User: The target is an Actinomycetes protein of the polyketide cyclase / dehydrase and lipid transport family.

Target sequence: MRLRDTPTVEVTARLACDPERAWALVTDIELPTRADGELQRVEWLDGATGVAMGARFRGYNASPQMGDWHTESEVVEVEDGRRWVWRVGPADAPFALWGFEVDAEGDGTVVRQWAKACPGPSPLTDFISRFPDREAAILEHRTSVWRDGMAANLAVLEQLAD

Starting minibinder: SEDDDESLRFEIEFLVSEVHEIVSRLYEKGDPEKIKLADFLMSFYERLARGVDDPKSKVSIYQGLLRMLEEVDEGDEDEIEEAIMDMT

The two are predicted to dock like this:
Amino acid sequence: MRLRDTPTVEVTARLACDPERAWALVTDIELPTRADGELQRVEWLDGATGVAMGARFRGYNASPQMGDWHTESEVVEVEDGRRWVWRVGPADAPFALWGFEVDAEGDGTVVRQWAKACPGPSPLTDFISRFPDREAAILEHRTSVWRDGMAANLAVLEQLAD
Amino acid sequence: SEDDDESLRFEIEFLVSEVHEIVSRLYEKGDPEKIKLADFLMSFYERLARGVDDPKSKVSIYQGLLRMLEEVDEGDEDEIEEAIMDMT
């Protein structure tokens, strides 16, 4: 596994609700704060009130290891009722892309969350640059952490949809 | 308040001094893997500290840096590397 190949991780879940409700759930950026994890609070920036092209939001994180810090994201794709994508990092050098997708299926809805690791400058690229022989192991670990976090988020959504 | 902010800035200066002392010990011991970890931690936490304006958040960040460097100095490199991977 190499970062230049932009490895992608995805999880899926089936929600016991219609697609309109599933869409409301996956576009509520505060829902990940209900899972155990780093993210404590989020806020829309610059007058934004929800998912829309170019909307920006800030996540406030806390951990014993790193203290308090924040990250910023920008919405870069919206297909209303179906999918949205946000970017972390500069437009010319992103270090992550994240997305949600919603598809009707029978009486319920399939939700997919995915994350793409990108080679833009970040703490991940800095760590890899210092330990180049460990790139595959570092990426396997990072993508495993992402998969577990996304699975926990989807489990919260499953409970809220019931 | 400004008085609370000045007290926190003094605490930051103290924490930075403690960080430099432990980093000097790590360099003196000469373990190349631990030195590479310390260099990464210094770079990562300095970037975090520059990303916040308030002294309370800076204190929290430097306290985290000191704790991680102490673990590098005393601890098992594999556990420390896993913790760093979790942070990135």
């Amino acid at each position: 596994m190499r970062l230049r190949d932009t490895p992608t991780v995805e999880v899926t879940a089936r929600l016991a609700c219609d697609p309109e409700r599933a869409w409301a759930l996956v576009t509520d950026i505060e829902l990940p704060t209900r899972a155990d994890g780093e993210l404590q609070r989020v806020e829309w920036l610059d007058g934004a009130t929800g998912v829309a092209m170019g909307a920006r939001f800030r996540g406030y994180n806390a951990s014993p290891q790193m203290g308090d810090w924040h990250t910023e994201s920008e919405v870069v794709e919206v297909e209303d009722g179906r999918r949205w994508v946000w970017r972390v990092g500069p437009a010319d050098a992103p270090f992550a892309l994240w997305g949600f997708e919603v598809d009707a299926e029978g009486d319920g809805t399939v939700v997919r969350q995915w994350a793409k690791a990108c080679p833009g400058p970040s703490p991940l690229t800095d760590f890899i640059s210092r330990f180049p022989d460990r790139e595959a192991a570092i990426l396997e670990h990072r993508t495993s952490v992402w998969r577990d976090g996304m699975a926990a988020n989807l489990a919260v959504l499953e409970q809220l949809a019931d | 308040s400004e008085d609370d902010d000045e007290s926190l800035r003094f605490e930051i200066e103290f924490l930075v001094s403690e960080v430099h002392e432990i980093v000097s010990r790590l360099y003196e011991k000469g373990d190349p893997e631990k030195i590479k970890l310390a260099d990464f931690l210094m770079s990562f936490y300095e970037r975090l500290a520059r990303g916040v304006d308030d002294p309370k958040s800076k204190v929290s960040i430097y306290q985290g840096l000191l704790r991680m460097l102490e673990e590098v100095d005393e601890g098992d490199e594999d556990e420390i590397e896993e913790a760093i991977m979790d942070m990135t």

All structures and binding effects here come from computation, not experiment. What does F40M do to the binder?

Expert: F40M is expected to give a weaker binder, so the starting design stays. The binder's Phe40, in helix 2, rests against target Asp126, Phe127 and Arg130. Methionine is also hydrophobic, but may lack the broad, rigid face this surface needs. The variant has no reliable docked structure to confirm that.

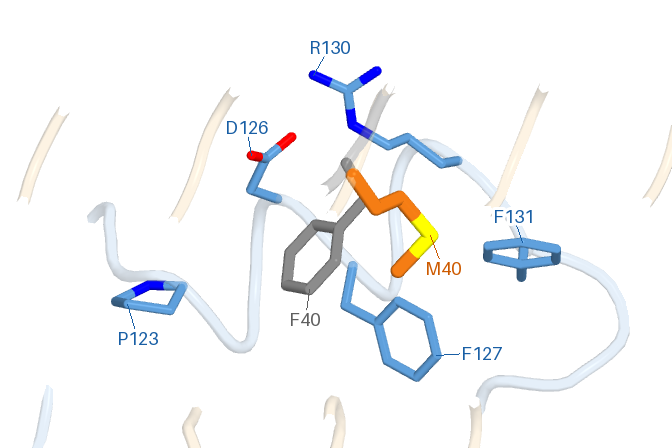
F40M laid onto the earlier pose near target Asp126, Phe127 and Arg130, with the old side chain gray, the new one orange and target residues blue. In every panel, a dashed line is a polar contact in that particular model; the description keeps to bonds found in a majority of the models.

User: And F40S+E81V?

Expert: This is a predicted loss, and neither mutation is kept. Serine removes the ring at 40, while valine in helix 4 cannot make Glu81's salt bridge to target Arg134. The binder's placement is again uncertain, and either change could be responsible.

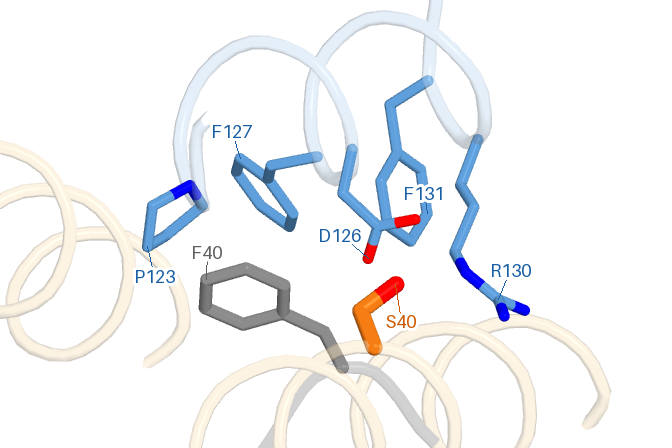
F40S beside target Asp126, Phe127 and Arg130.

User: What about M68S?

Expert: Predicted binding is much stronger, making this the current lead. Position 68, in helix 3, only grazes target Gln65 with either side chain, so its own contacts don't explain the gain.

Helix 2 does adjust. Binder Leu41 now meets target Met66, Phe44 reaches target Trp69, and Tyr45 moves its hydrogen bond from the backbone of target Gln65 to that of Met66. Binder Leu48 and Gly51 lose their links to target Met66 and His70, respectively. Perhaps the smaller serine lets the helices settle differently.

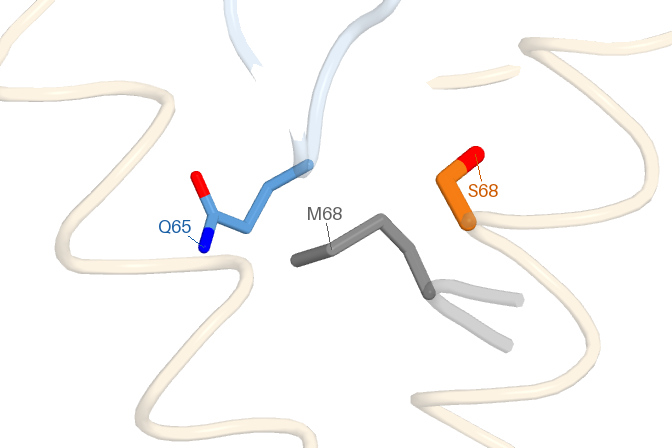
M68S near target Gln65.

User: How does L37V fare?

Expert: It is expected to reduce affinity sharply and is dropped. Binder Leu37, in helix 2, lies against target Phe127 and Phe131. Valine is shorter and less favorable in helices, so it may fall short of those rings, though the variant's pose is too uncertain to tell.

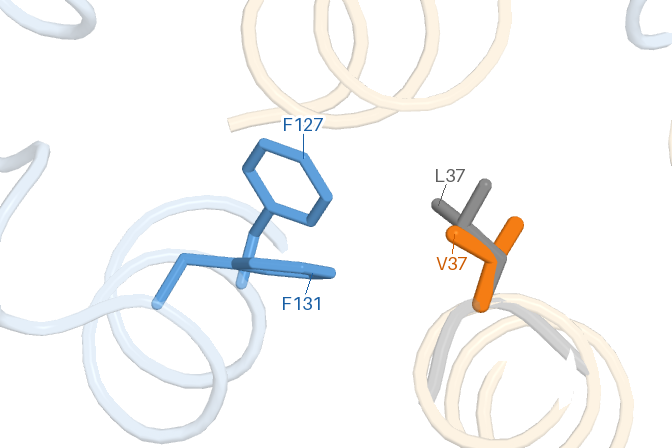
L37V laid onto the earlier pose, with target Phe127 and Phe131.

User: What happens with L48Q?

Expert: It brings a large predicted loss, so the current lead stands. Binder Leu48, in helix 2, leans on target Trp69. With polar glutamine there, the binder docks differently and residue 48 makes no consistent contact. Losing that hydrophobic support may matter in this sequence.

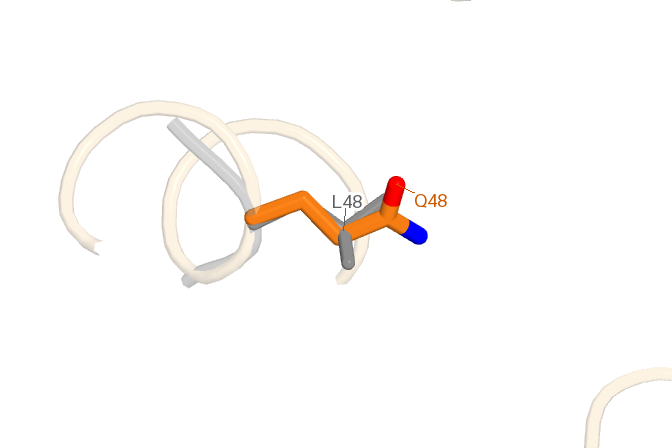
L48Q with the old binder laid onto the new pose and no target residue near enough to draw.

User: And F44Y+D86N?

Expert: The pair is predicted to be very harmful and is set aside. In the current lead, Phe44 in helix 2 nestles among target Met66, Trp69 and Pro123, and Asp86 in helix 4 hydrogen-bonds to target His141. The mutations add a hydroxyl and remove a charge, but without a dependable pose neither can be singled out.

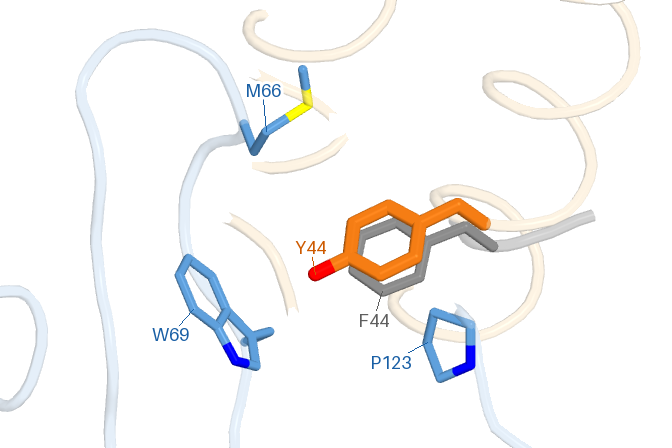
F44Y among target Met66, Trp69 and Pro123.

User: What about L48Q+D86N?

Expert: This variant is expected to be a stronger binder and becomes the current lead. Gln48 keeps the contact with target Trp69 and adds hydrogen bonding to target His70. Asn86 preserves the bond to target His141, while binder Glu33 loses its salt bridge to target Arg134.

Since L48Q alone fares badly, Asn86 seems to change how glutamine is accommodated, although its contacts don't show how. Both mutations are in earlier losing variants, so context matters.

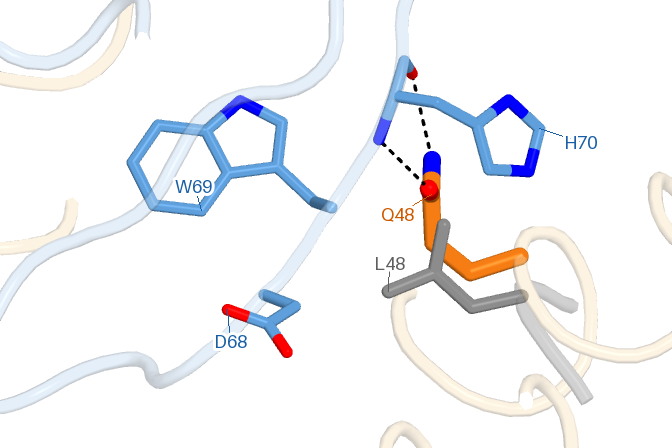
L48Q beside target Asp68, Trp69 and His70.

User: What does M85L do?

Expert: It is predicted to be harmless but no better, so Met85 stays. In helix 4, both side chains pack against target Phe127, Ile138 and His141, suggesting that either aliphatic shape suits this patch. A backbone hydrogen bond to target Arg142 and binder Phe40's contact with target Arg130 disappear at no evident cost.

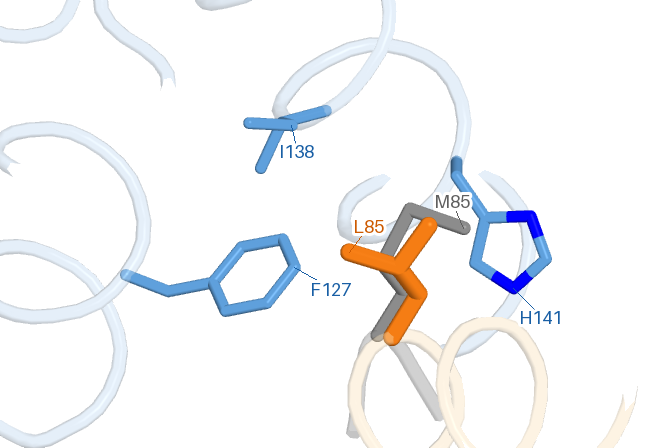
M85L with target Phe127, Ile138 and His141.

User: And Y45F+T88F?

Expert: The pair is a predicted gain and is carried forward, with a shifted pose. At the binder's tail, Thr88 hydrogen-bonds to target Glu38 and touches Trp146. Phe88 instead sits among target Met66, Pro123, Leu124, Phe127 and Arg142, with a backbone hydrogen bond to Arg142. A large nonpolar side chain plausibly suits this mostly hydrophobic site.

In helix 2, Phe45 gives up tyrosine's hydrogen bond to the target Met66 backbone but packs on Met66 and Gly67. Binder Glu33 regains target Arg134, and Leu37 and Ile84 pick up target Phe127 and Phe131, respectively. Binder Gln48 loses its bond to the target His70 backbone, and Ala83 leaves target Gln65 and Met66. The credit cannot be divided between the mutations.

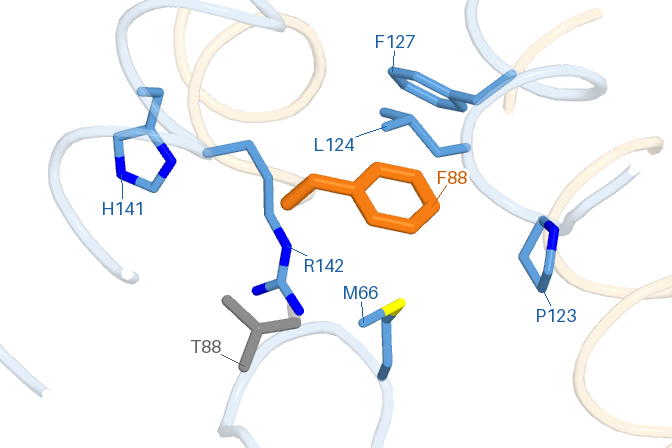
T88F with the old binder laid onto the new pose, showing target Met66, Pro123, Leu124, Phe127 and Arg142.

User: How about F45Y+I84Y?

Expert: Predicted binding is much weaker, and the current lead holds. The restored Tyr45 hardly reaches target Met66. In helix 4, Ile84 contacts target Phe127, Phe131 and Arg134, whereas Tyr84 keeps only Phe127, and binder Met87 loses that ring. New contacts from binder Leu37, Ser43 and Met85 apparently don't compensate. Tyrosine may be too bulky at 84, but either mutation could contribute.

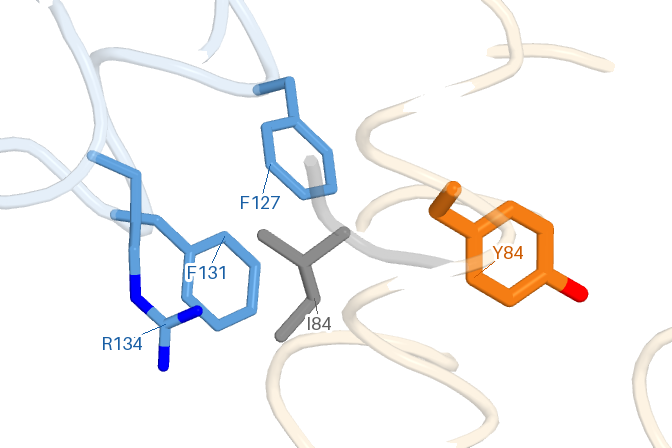
I84Y near target Phe127, Phe131 and Arg134.

User: What about E33G+F88L?

Expert: Expected affinity is about unchanged, so neither is adopted. Gly33, in helix 2, forfeits the salt bridge to target Arg134. Leu88 retains target Pro123, Leu124, Phe127 and the backbone bond to Arg142, but no longer packs on Met66 or Arg142. Binder Ile84 and Met85 lose contacts while Leu37, Leu41 and Ser43 gain some. The salt bridge and the ring both look dispensable, though opposing effects could be cancelling.

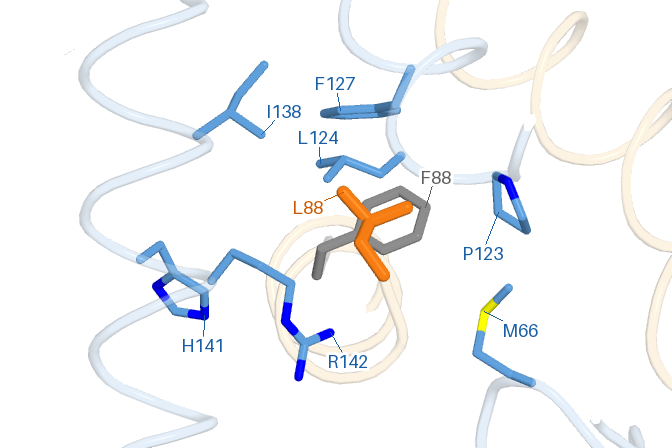
F88L among target Pro123, Leu124, Phe127 and Arg142.

User: And M85Y+F88M?

Expert: This is expected to be a far weaker binder and is discarded. Met85, which touches only target Ala137 in the current lead, becomes a tyrosine against target Phe127, Ile138 and His141. Met88 still packs on target Pro123 and Leu124 but loses Met66 and Phe127.

The pose shifts: binder Ile84 leaves target Phe131 and Arg134, and Asn86 leaves His141, despite new contacts around target Gln65, Met66 and His70. Tyr85 may crowd helix 4 out of position, or Met88 may anchor it poorly.

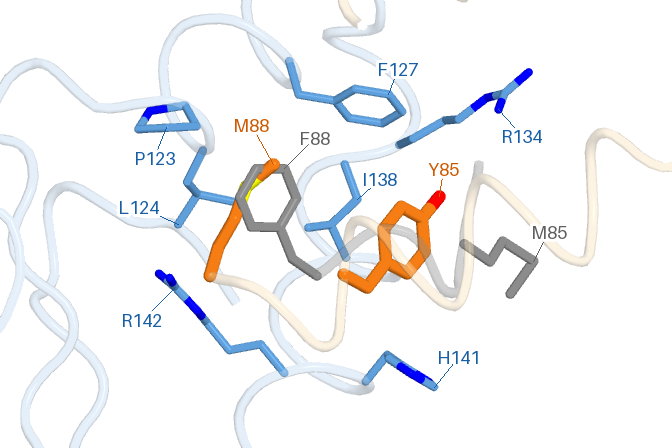
F88M and M85Y with the old binder laid onto the new pose, showing target Pro123, Leu124, Phe127, Ile138 and His141.

User: What does F44Y do by itself?

Expert: It is expected to enhance affinity and joins the current lead. Tyr44 loses target Trp69 but stays against Met66 and Pro123, and now hydrogen-bonds to the Met66 backbone. Binder Gln48 also gains a bond to the target Asp68 backbone. The hydroxyl seems useful where it finds a partner. The earlier losing variant with Tyr44 lacks Phe45, Gln48 and Phe88, so the benefit may depend on those surroundings.

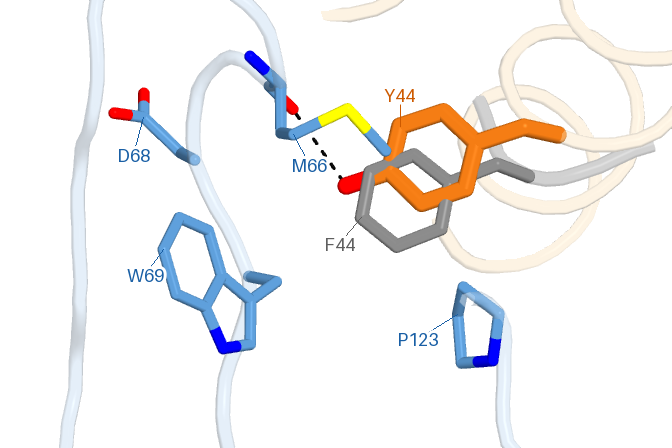
F44Y with target Met66, Asp68, Trp69 and Pro123.

User: And S60K?

Expert: Predicted binding stays about level, and the mutation is not kept. Binder Ser60, in helix 3, has no lasting target contact, while Lys60 forms a salt bridge with target Asp68. Such a pair may gain little over leaving both charges in water.

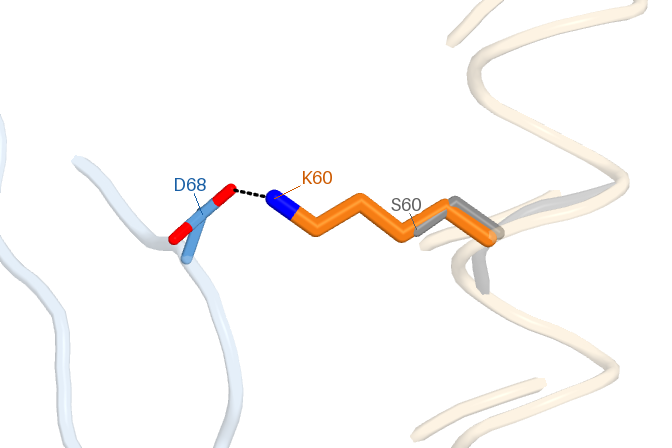
S60K beside target Asp68.

User: What about K36Y?

Expert: It is predicted to be strongly harmful and is rejected. Binder Lys36, in helix 2, hydrogen-bonds to the target Arg130 backbone and lies along Phe131. Tyr36 bonds to target Asp126 instead and packs on Asp126, Phe127, Arg130 and Phe131. But the pose shifts: binder Pro32 and Glu33 move onto the target's phenylalanines, Leu37 loses Phe127, and Phe40 loses Asp126 and Phe127. The new ring appears to displace better anchors.

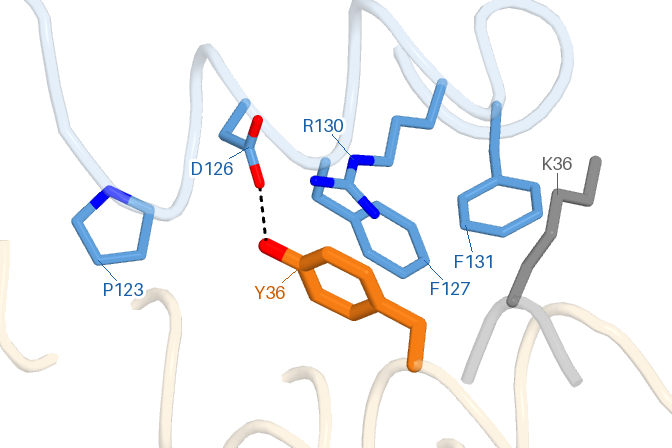
K36Y near target Asp126, Phe127, Arg130 and Phe131.

User: Which design comes out best, and what does this target want?

Expert: The best carries F44Y+Y45F+L48Q+M68S+D86N+T88F. It has a confidently modelled interface and is expected to be a much stronger binder than the start.

Final sequence: SEDDDESLRFEIEFLVSEVHEIVSRLYEKGDPEKIKLADFLMSYFERQARGVDDPKSKVSIYQGLLRSLEEVDEGDEDEIEEAIMNMF

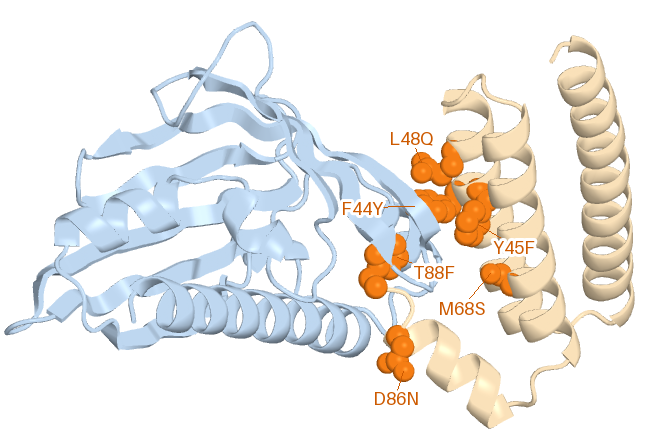
The final complex, with the target pale blue, the binder pale orange and side chains that differ from the start as orange spheres.

The predictions favor hydrophobic coverage of target Met66, Pro123, Leu124, Phe127 and Phe131 by the binder's helix 2, helix 4 and tail. That means leucine at binder position 37, phenylalanine at 40 and 45, isoleucine at 84, methionine at 87, methionine or leucine at 85, and phenylalanine or perhaps leucine at 88.

Around that core, they favor binder Lys36, Tyr44 and Gln48 hydrogen-bonding to the target backbone, the latter two only in a suitable background that includes Asn86. The small Ser68 helps, apparently indirectly. Glu33 and Glu81 pair with target Arg134, though Glu33 looks optional, and an extra salt bridge from 60 adds no clear benefit.

They disfavor shrinking Leu37, replacing the ring at 40, and tyrosine at 36. Tyrosine at 84 or 85 is also suspect, though each is seen only alongside another mutation. New contacts seem worthwhile only when the binder's hydrophobic anchors stay well seated.